Biochemist: The target is a DUF1653 domain-containing protein from Eubacteriales.

Target sequence: MREVVVNRLYRHFKGNFYYVKDVAQHTETGEMMVVYQAMYGGYGTFVRPVDMFLEEVDPEREDNVTGQKYRFELYEK

Starting minibinder sequence: SDEDTINYLIDLISMVKNGEVTPPTDYEEGPVPDISRAEYLRRLIPAAIQILKNAGIKLDSFNRKLAAL

Predicted starting complex, target first:
Amino acid sequence: MREVVVNRLYRHFKGNFYYVKDVAQHTETGEMMVVYQAMYGGYGTFVRPVDMFLEEVDPEREDNVTGQKYRFELYEK
Amino acid sequence: SDEDTINYLIDLISMVKNGEVTPPTDYEEGPVPDISRAEYLRRLIPAAIQILKNAGIKLDSFNRKLAAL
Repeated sequence: MREVVVNRLYRHFKGNFYYVKDVAQHTETGEMMVVYQAMYGGYGTFVRPVDMFLEEVDPEREDNVTGQKYRFELYEK
Repeated sequence: SDEDTINYLIDLISMVKNGEVTPPTDYEEGPVPDISRAEYLRRLIPAAIQILKNAGIKLDSFNRKLAAL
């Protein structure tokens, strides 16, 4: 299973970029949450469970612009 | 490393400037205003600077690399 890498850019399958700030534990549920910022729009900060952040997506779905098999792909130059 | 973070942010800025990354229009967190590439860059650069400041990363290298784009 992949691990979340903090202080890195990830590309969403719709083609836009996010910056992963941290991984934090939800105090009430115990879930590990990715804390990430949109690098577009309102530049908001969001949280998502690690498992959902790392999930695979259908590369053939109509809104998969990059053709990637992950919801968020680690950006590597 | 701090320099890696700088380089990845510079890469994103470069890709937007070169047209490799376009202003987004349809995204997970809802509607995003349709903006020009120039406006995207104007907003992206300060956001990248704030990321570096929040991480305690000095801006010298970033500013130098940004000026070279």

The structures here are computed rather than measured, so every effect on binding is a prediction too.

In the first round, what does Y27D in the binder's loop do?

Structural biologist: Predicted binding is much stronger. Binder Tyr27 simply rests against target Tyr40. Aspartate keeps that contact and adds a hydrogen bond to the same tyrosine, while its backbone bonds to target Lys14. The smaller residue may let the loop settle closer. This variant becomes the template, the design that substitutions are built on and compared with.

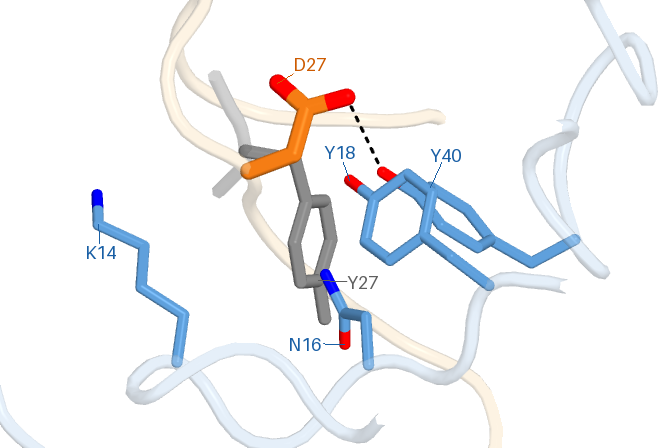
Y27D near target Lys14, Asn16, Tyr18 and Tyr40, with the old side chain gray, the new one orange and target residues blue. In every panel, a dashed line is a polar contact in that particular model; the discussion ignores those that don't recur across predictions.

Biochemist: What about E28T, next door?

Structural biologist: It scores below the template. Binder Glu28 hydrogen-bonds to target His12 and forms salt bridges with target Arg48 and Arg71. Threonine still touches the histidine but makes none of those bonds, suggesting that this basic patch needs a negative partner. Glutamate stays.

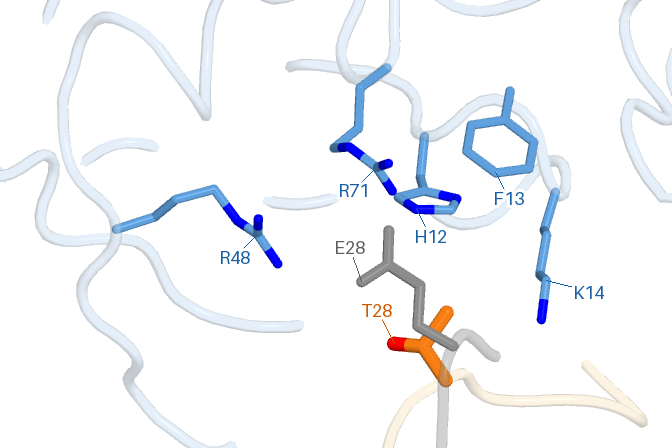
E28T with target His12, Arg48 and Arg71.

Biochemist: How does Y40T in the binder's second helix fare?

Structural biologist: The modelled interface deteriorates. The binder's Tyr40 lies against the target's Tyr40 and hydrogen-bonds to the backbone of target Met39. Threonine seems too short for either job and only grazes target Tyr43, so the template keeps its tyrosine.

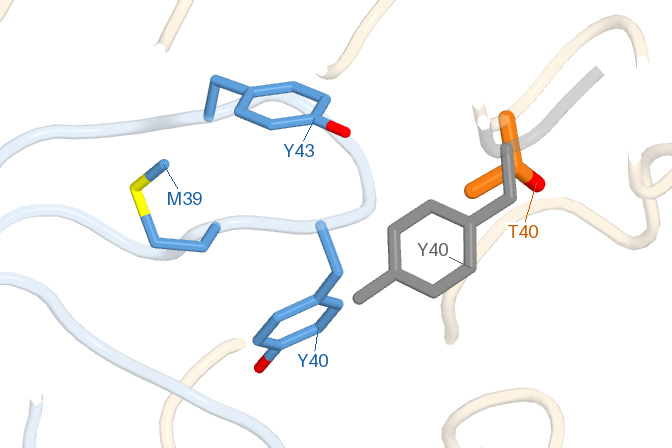
Binder Y40T beside target Met39, Tyr40 and Tyr43.

Biochemist: And V21I in the loop?

Structural biologist: That substitution is computed to be unfavorable. Valine and isoleucine both sit against target Phe17, so the contacts don't explain the difference. Valine remains.

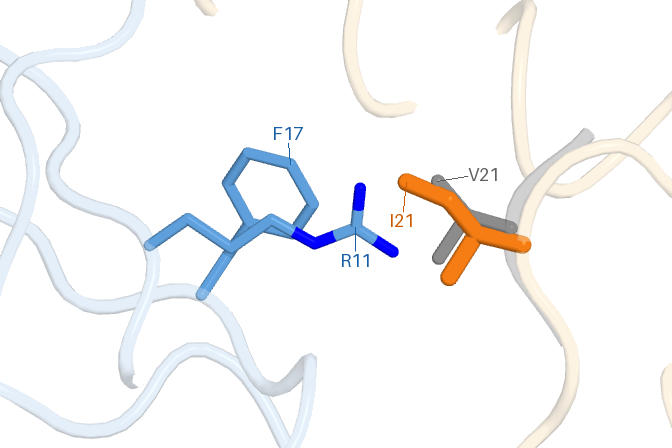
V21I with target Arg11 and Phe17.

Biochemist: What happens with D26M, further along the loop?

Structural biologist: Predicted binding is about the same. Methionine gives up the salt bridge from binder Asp26 to target Lys14 but retains the backbone hydrogen bond to target Asn16. That charge pair may contribute little, as is common when water competes for the charges. The template is unchanged.

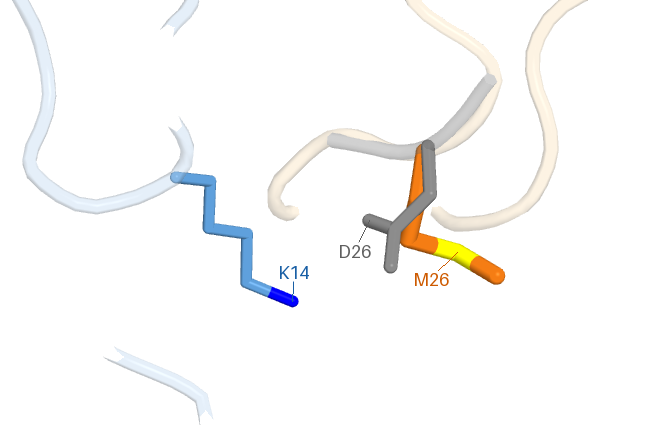
D26M beside target Lys14.

Biochemist: In the first helix, what is the effect of L12I?

Structural biologist: It scores far below the template and is dropped. Binder Leu12 nestles among target Leu9, Phe17 and Met39, whereas isoleucine misses the methionine. The two side chains are the same size, but isoleucine branches closer to the backbone, so shape probably matters in this hydrophobic patch.

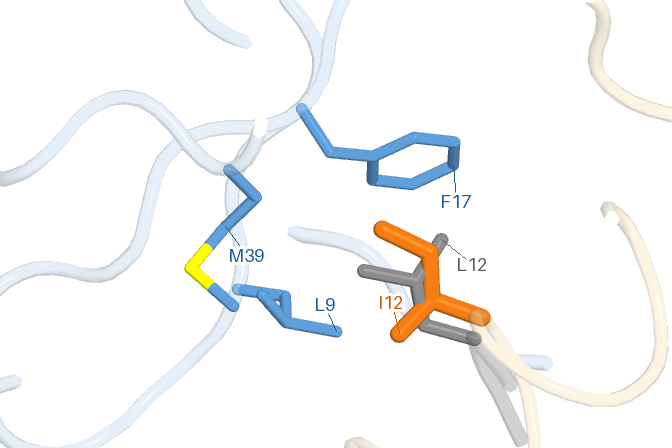
L12I among target Leu9, Phe17 and Met39.

Biochemist: And L44K in the second helix?

Structural biologist: Predicted binding is much weaker, so leucine stays. Binder Leu44 touches target Met39, and its backbone hydrogen-bonds to target Tyr43. With lysine, the binder cannot be placed reliably, which leaves its contacts unknown. A charge beside that nonpolar methionine is plausibly costly.

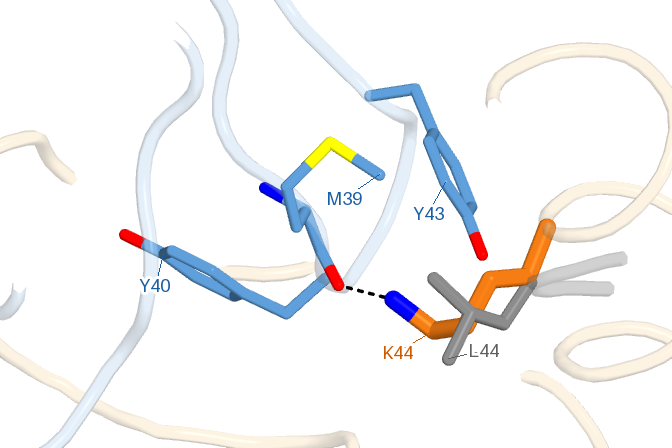
L44K with target Met39, Tyr40 and Tyr43.

Biochemist: Back in the loop, how does D27W compare?

Structural biologist: The modelled interface deteriorates sharply. Tryptophan loses the hydrogen bonds that binder Asp27 makes with target Lys14 and Tyr40, and merely brushes the lysine. Like the original tyrosine, it may be too bulky for the loop to seat properly. Aspartate is retained.

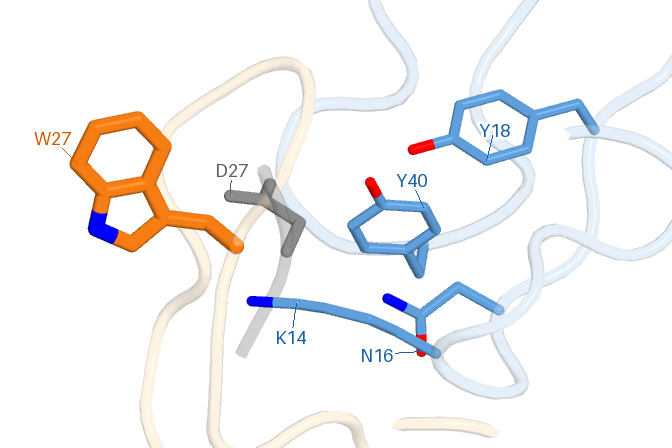
D27W near target Lys14, Asn16, Tyr18 and Tyr40.

Biochemist: What does the round with V21D show?

Structural biologist: It is computed to be strongly unfavorable and is set aside. The contact between binder Val21 and target Phe17 disappears, and aspartate finds no lasting partner. The binder also shifts, and its Asp27 loses the hydrogen bonds to target Lys14 and Tyr40. Valine's nonpolar contact may therefore help position the loop.

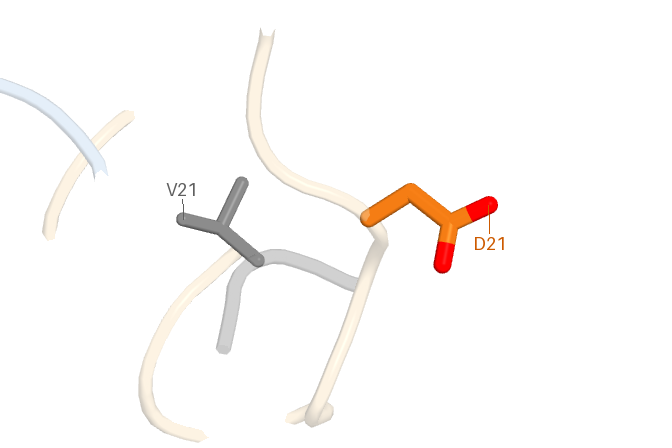
V21D, with the old binder superimposed on the new pose.

Biochemist: What about Y8D in the first helix?

Structural biologist: The modelled interface improves. Binder Tyr8 hydrogen-bonds to target Arg8 and lies against it and target Tyr75 and Glu76. Aspartate instead forms a salt bridge with that arginine, touches target Leu9 and hydrogen-bonds to its backbone. These polar pairings appear to outweigh the ring's packing. Elsewhere, binder Asp11 gains a hydrogen bond to target Tyr75, and binder Ile51 reaches target Gln37. Y8D joins Y27D in the template.

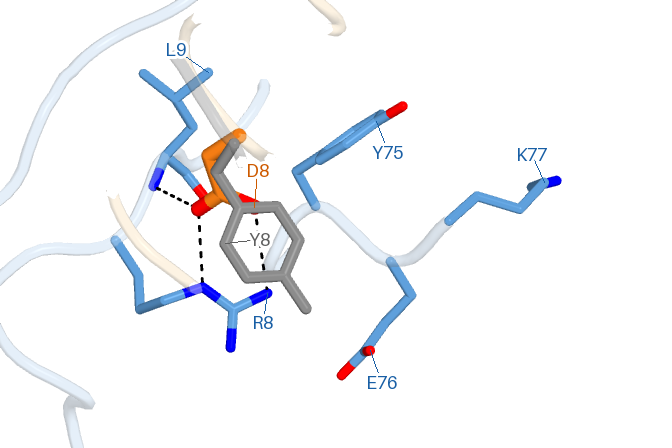
Y8D with target Arg8, Leu9, Tyr75 and Glu76.

Biochemist: On that template, how does L12Y do?

Structural biologist: Predicted binding is weaker. Like leucine, tyrosine contacts target Leu9, Phe17 and Met39, and it even adds a hydrogen bond to the methionine's backbone. However, binder Leu44 loses touch with that methionine, and binder Asp27 loses its backbone bond to target Lys14. Fitting the ring in may disturb the rest of the interface. Leucine keeps its place.

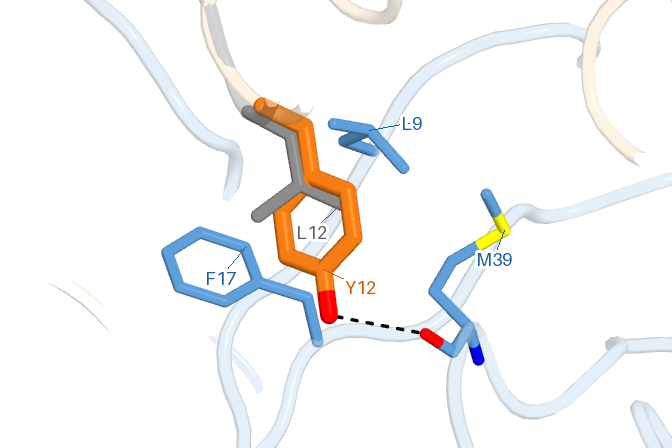
L12Y among target Leu9, Phe17 and Met39.

Biochemist: And D27L in the loop?

Structural biologist: This one scores below the template and is not kept. Leucine leans on target Asn16 in place of aspartate's hydrogen bonds to target Lys14 and Tyr40. Binder Tyr40 and Leu44 also lose their contacts with target Met39. A larger hydrophobic residue again seems to seat the loop less well.

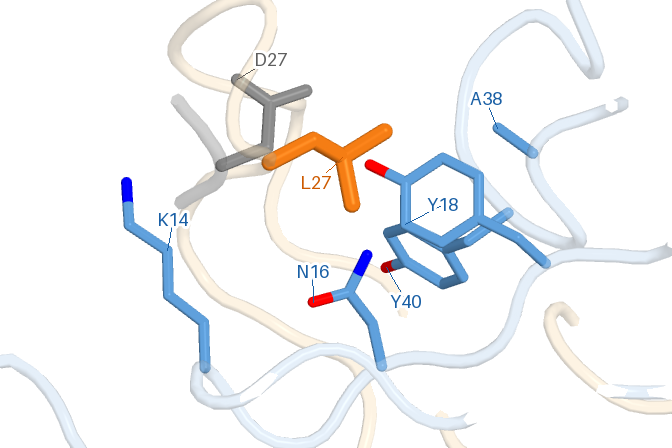
D27L near target Lys14, Asn16, Tyr18 and Tyr40.

Biochemist: What comes of L44F in the second helix?

Structural biologist: It is computed to be unfavorable. Phenylalanine preserves leucine's contacts with target Met39 and Tyr43, but the first helix loses packing: binder Thr5, Leu12 and Met15 part from target Tyr19, Met39 and Phe17, respectively. The larger ring may nudge that helix away, and the template stays as it is.

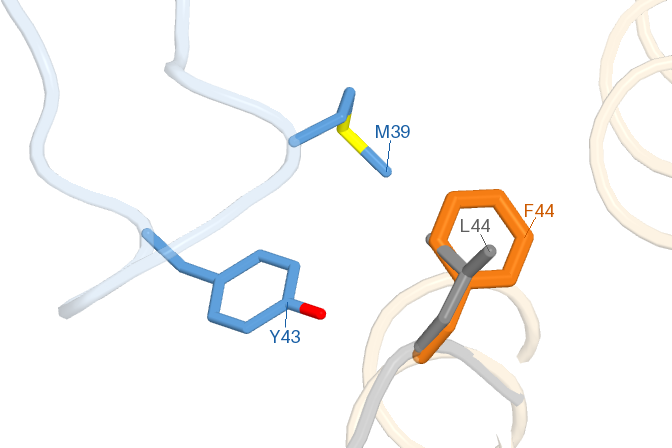
L44F beside target Met39 and Tyr43.

Biochemist: How about N63Y in the third helix?

Structural biologist: It scores about level with the template. Neither asparagine nor tyrosine makes a persistent contact with the target, which probably explains the indifference. The substitution is not carried forward.

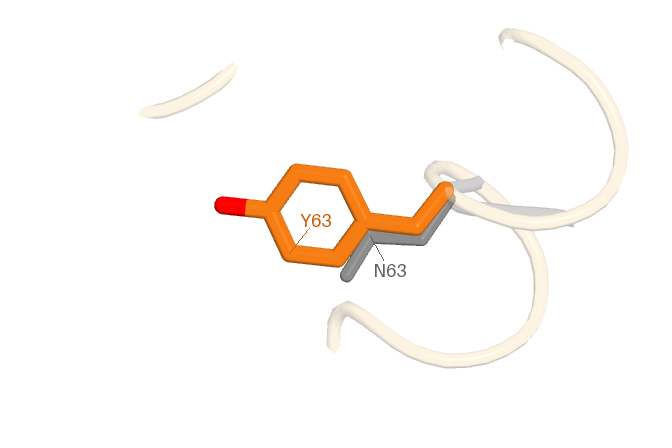
Close-up of N63Y on the binder.

Biochemist: What does V21W do in the loop?

Structural biologist: The modelled interface deteriorates. Tryptophan keeps valine's contact with target Phe17, touches target Asn16 and hydrogen-bonds to the backbone of target Gly15. Binder Asp27 picks up new partners too, but the backbone bonds from binder Asp26 and Asp27 to target Asn16 and Lys14 vanish, and binder Pro24 leaves target Tyr40. The loop's existing arrangement seems worth more than the additions, so valine stays.

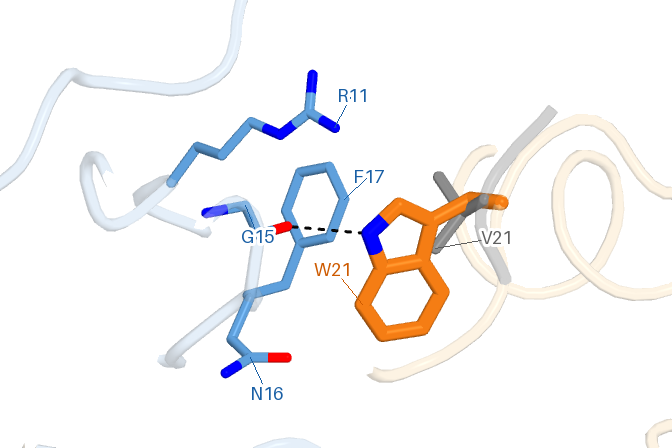
V21W with target Arg11, Gly15, Asn16 and Phe17.

Biochemist: And the loop substitution E28D?

Structural biologist: Predicted binding is essentially unchanged. The shorter acid loses the salt bridge to target Arg48 but holds on to target His12 and Arg71. Set beside the threonine result, this suggests that having a carboxylate matters more than its exact reach. The template keeps glutamate.

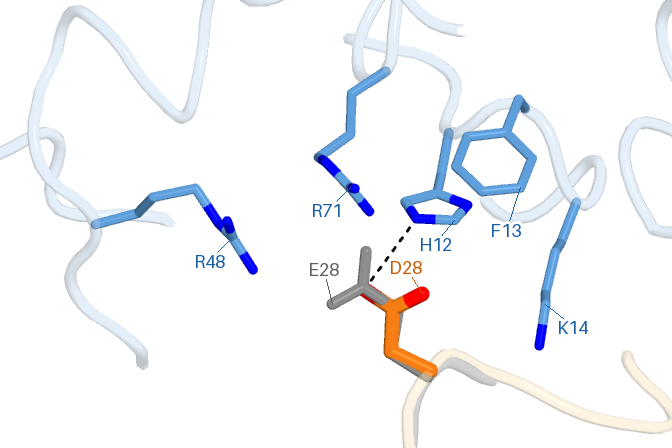
E28D with target His12, Arg48 and Arg71.

Biochemist: How does the round with D27G turn out?

Structural biologist: It is computed to be roughly neutral. Glycine loses aspartate's contacts with target Tyr40 yet preserves the backbone hydrogen bond to target Lys14, which tyrosine, tryptophan and leucine all lack here. The benefit of Y27D may thus come mostly from shedding bulk and allowing that backbone bond. Aspartate remains in the template.

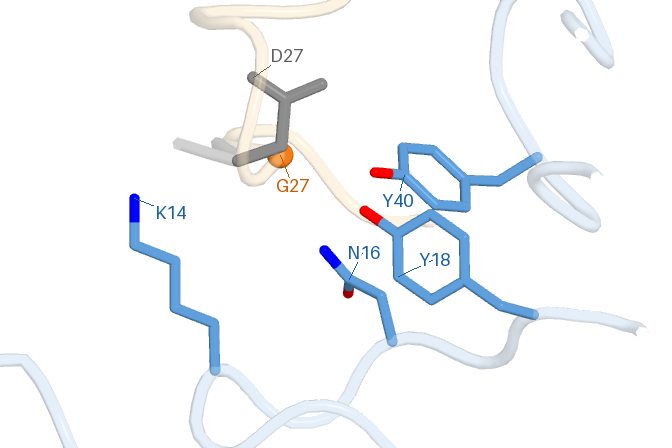
D27G near target Lys14, Asn16, Tyr18 and Tyr40.

Biochemist: What about M15W in the first helix?

Structural biologist: Predicted binding is weaker. Both side chains lie against target Phe17 and Tyr75, but with tryptophan, binder Leu44 separates from target Met39 and binder Asp27 loses its backbone bond to target Lys14. Flexible methionine, which is retained, probably adapts to these aromatic residues better than a large rigid ring does.

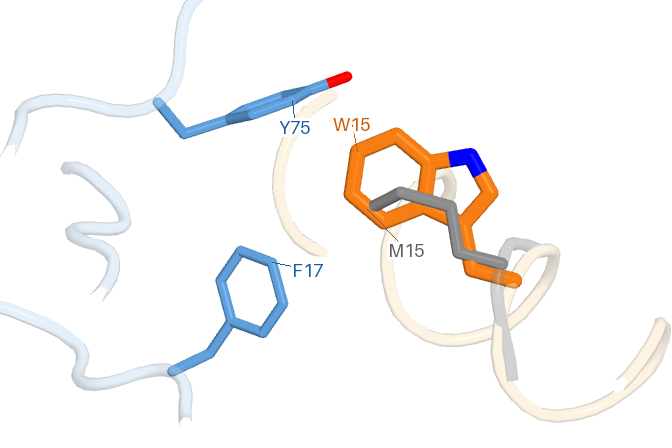
M15W beside target Phe17 and Tyr75.

Biochemist: And D8L, in the same helix?

Structural biologist: It scores below the template. Leucine touches target Arg8, Leu9 and Tyr75, but cannot reproduce aspartate's salt bridge to the arginine or its hydrogen bond to the backbone of target Leu9. As with tyrosine here, extra packing seems a poor exchange for those bonds. Aspartate stays.

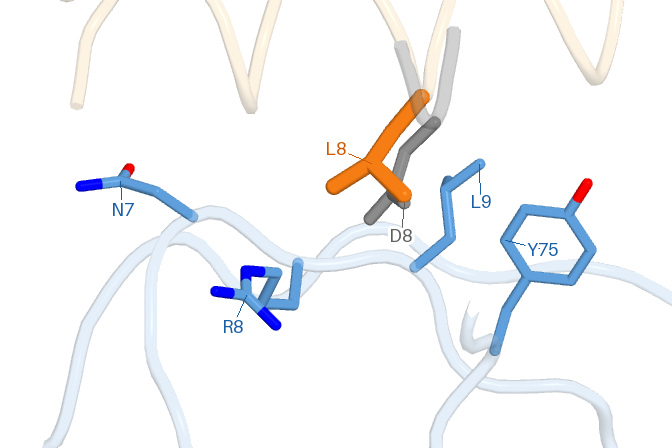
D8L with target Asn7, Arg8, Leu9 and Tyr75.

Biochemist: Which design ranks highest overall?

Structural biologist: The one carrying Y8D and Y27D. It scores far above the starting design, and its interface is predicted with confidence.

Final sequence: SDEDTINDLIDLISMVKNGEVTPPTDDEEGPVPDISRAEYLRRLIPAAIQILKNAGIKLDSFNRKLAAL

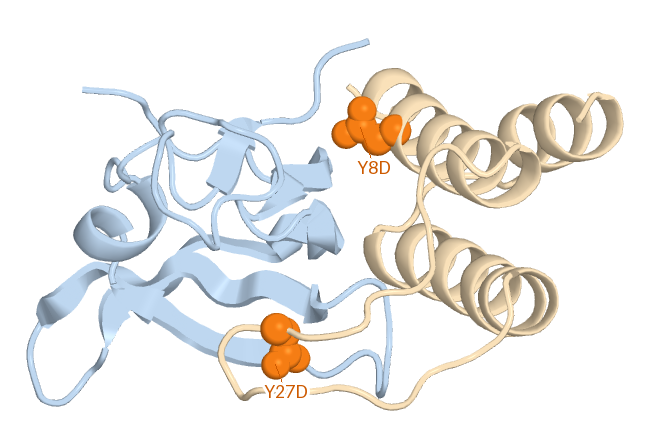
The whole final complex, with the target pale blue, the binder pale orange and the side chains that differ from the start as orange spheres.

Biochemist: So what does this target want from a binder?

Structural biologist: The predictions favor a closely fitted hydrophobic center flanked by acidic residues. In the center, binder Leu12, Met15, Val21 and Leu44 cover the patch formed by target Leu9, Phe17 and Met39, while binder Tyr40 supplies both ring packing and a hydrogen bond to the target's backbone.

On one side, they favor aspartate at binder position 8, facing target Arg8. On the other, they favor either acid at binder position 28, facing target His12 and Arg71. Binder position 27 does best with a small residue, aspartate or glycine, whose backbone can bond to target Lys14. Binder positions 26 and 63 each tolerate the one substitution tried.

The models argue against bulky residues at binder position 27, removing the acid at 8 or 28, and trading the tyrosine at 40 for a short side chain. In the binder's hydrophobic center, they disfavor aspartate at 21, lysine at 44, isoleucine at 12 or 21, and large aromatic replacements, even where those add contacts of their own.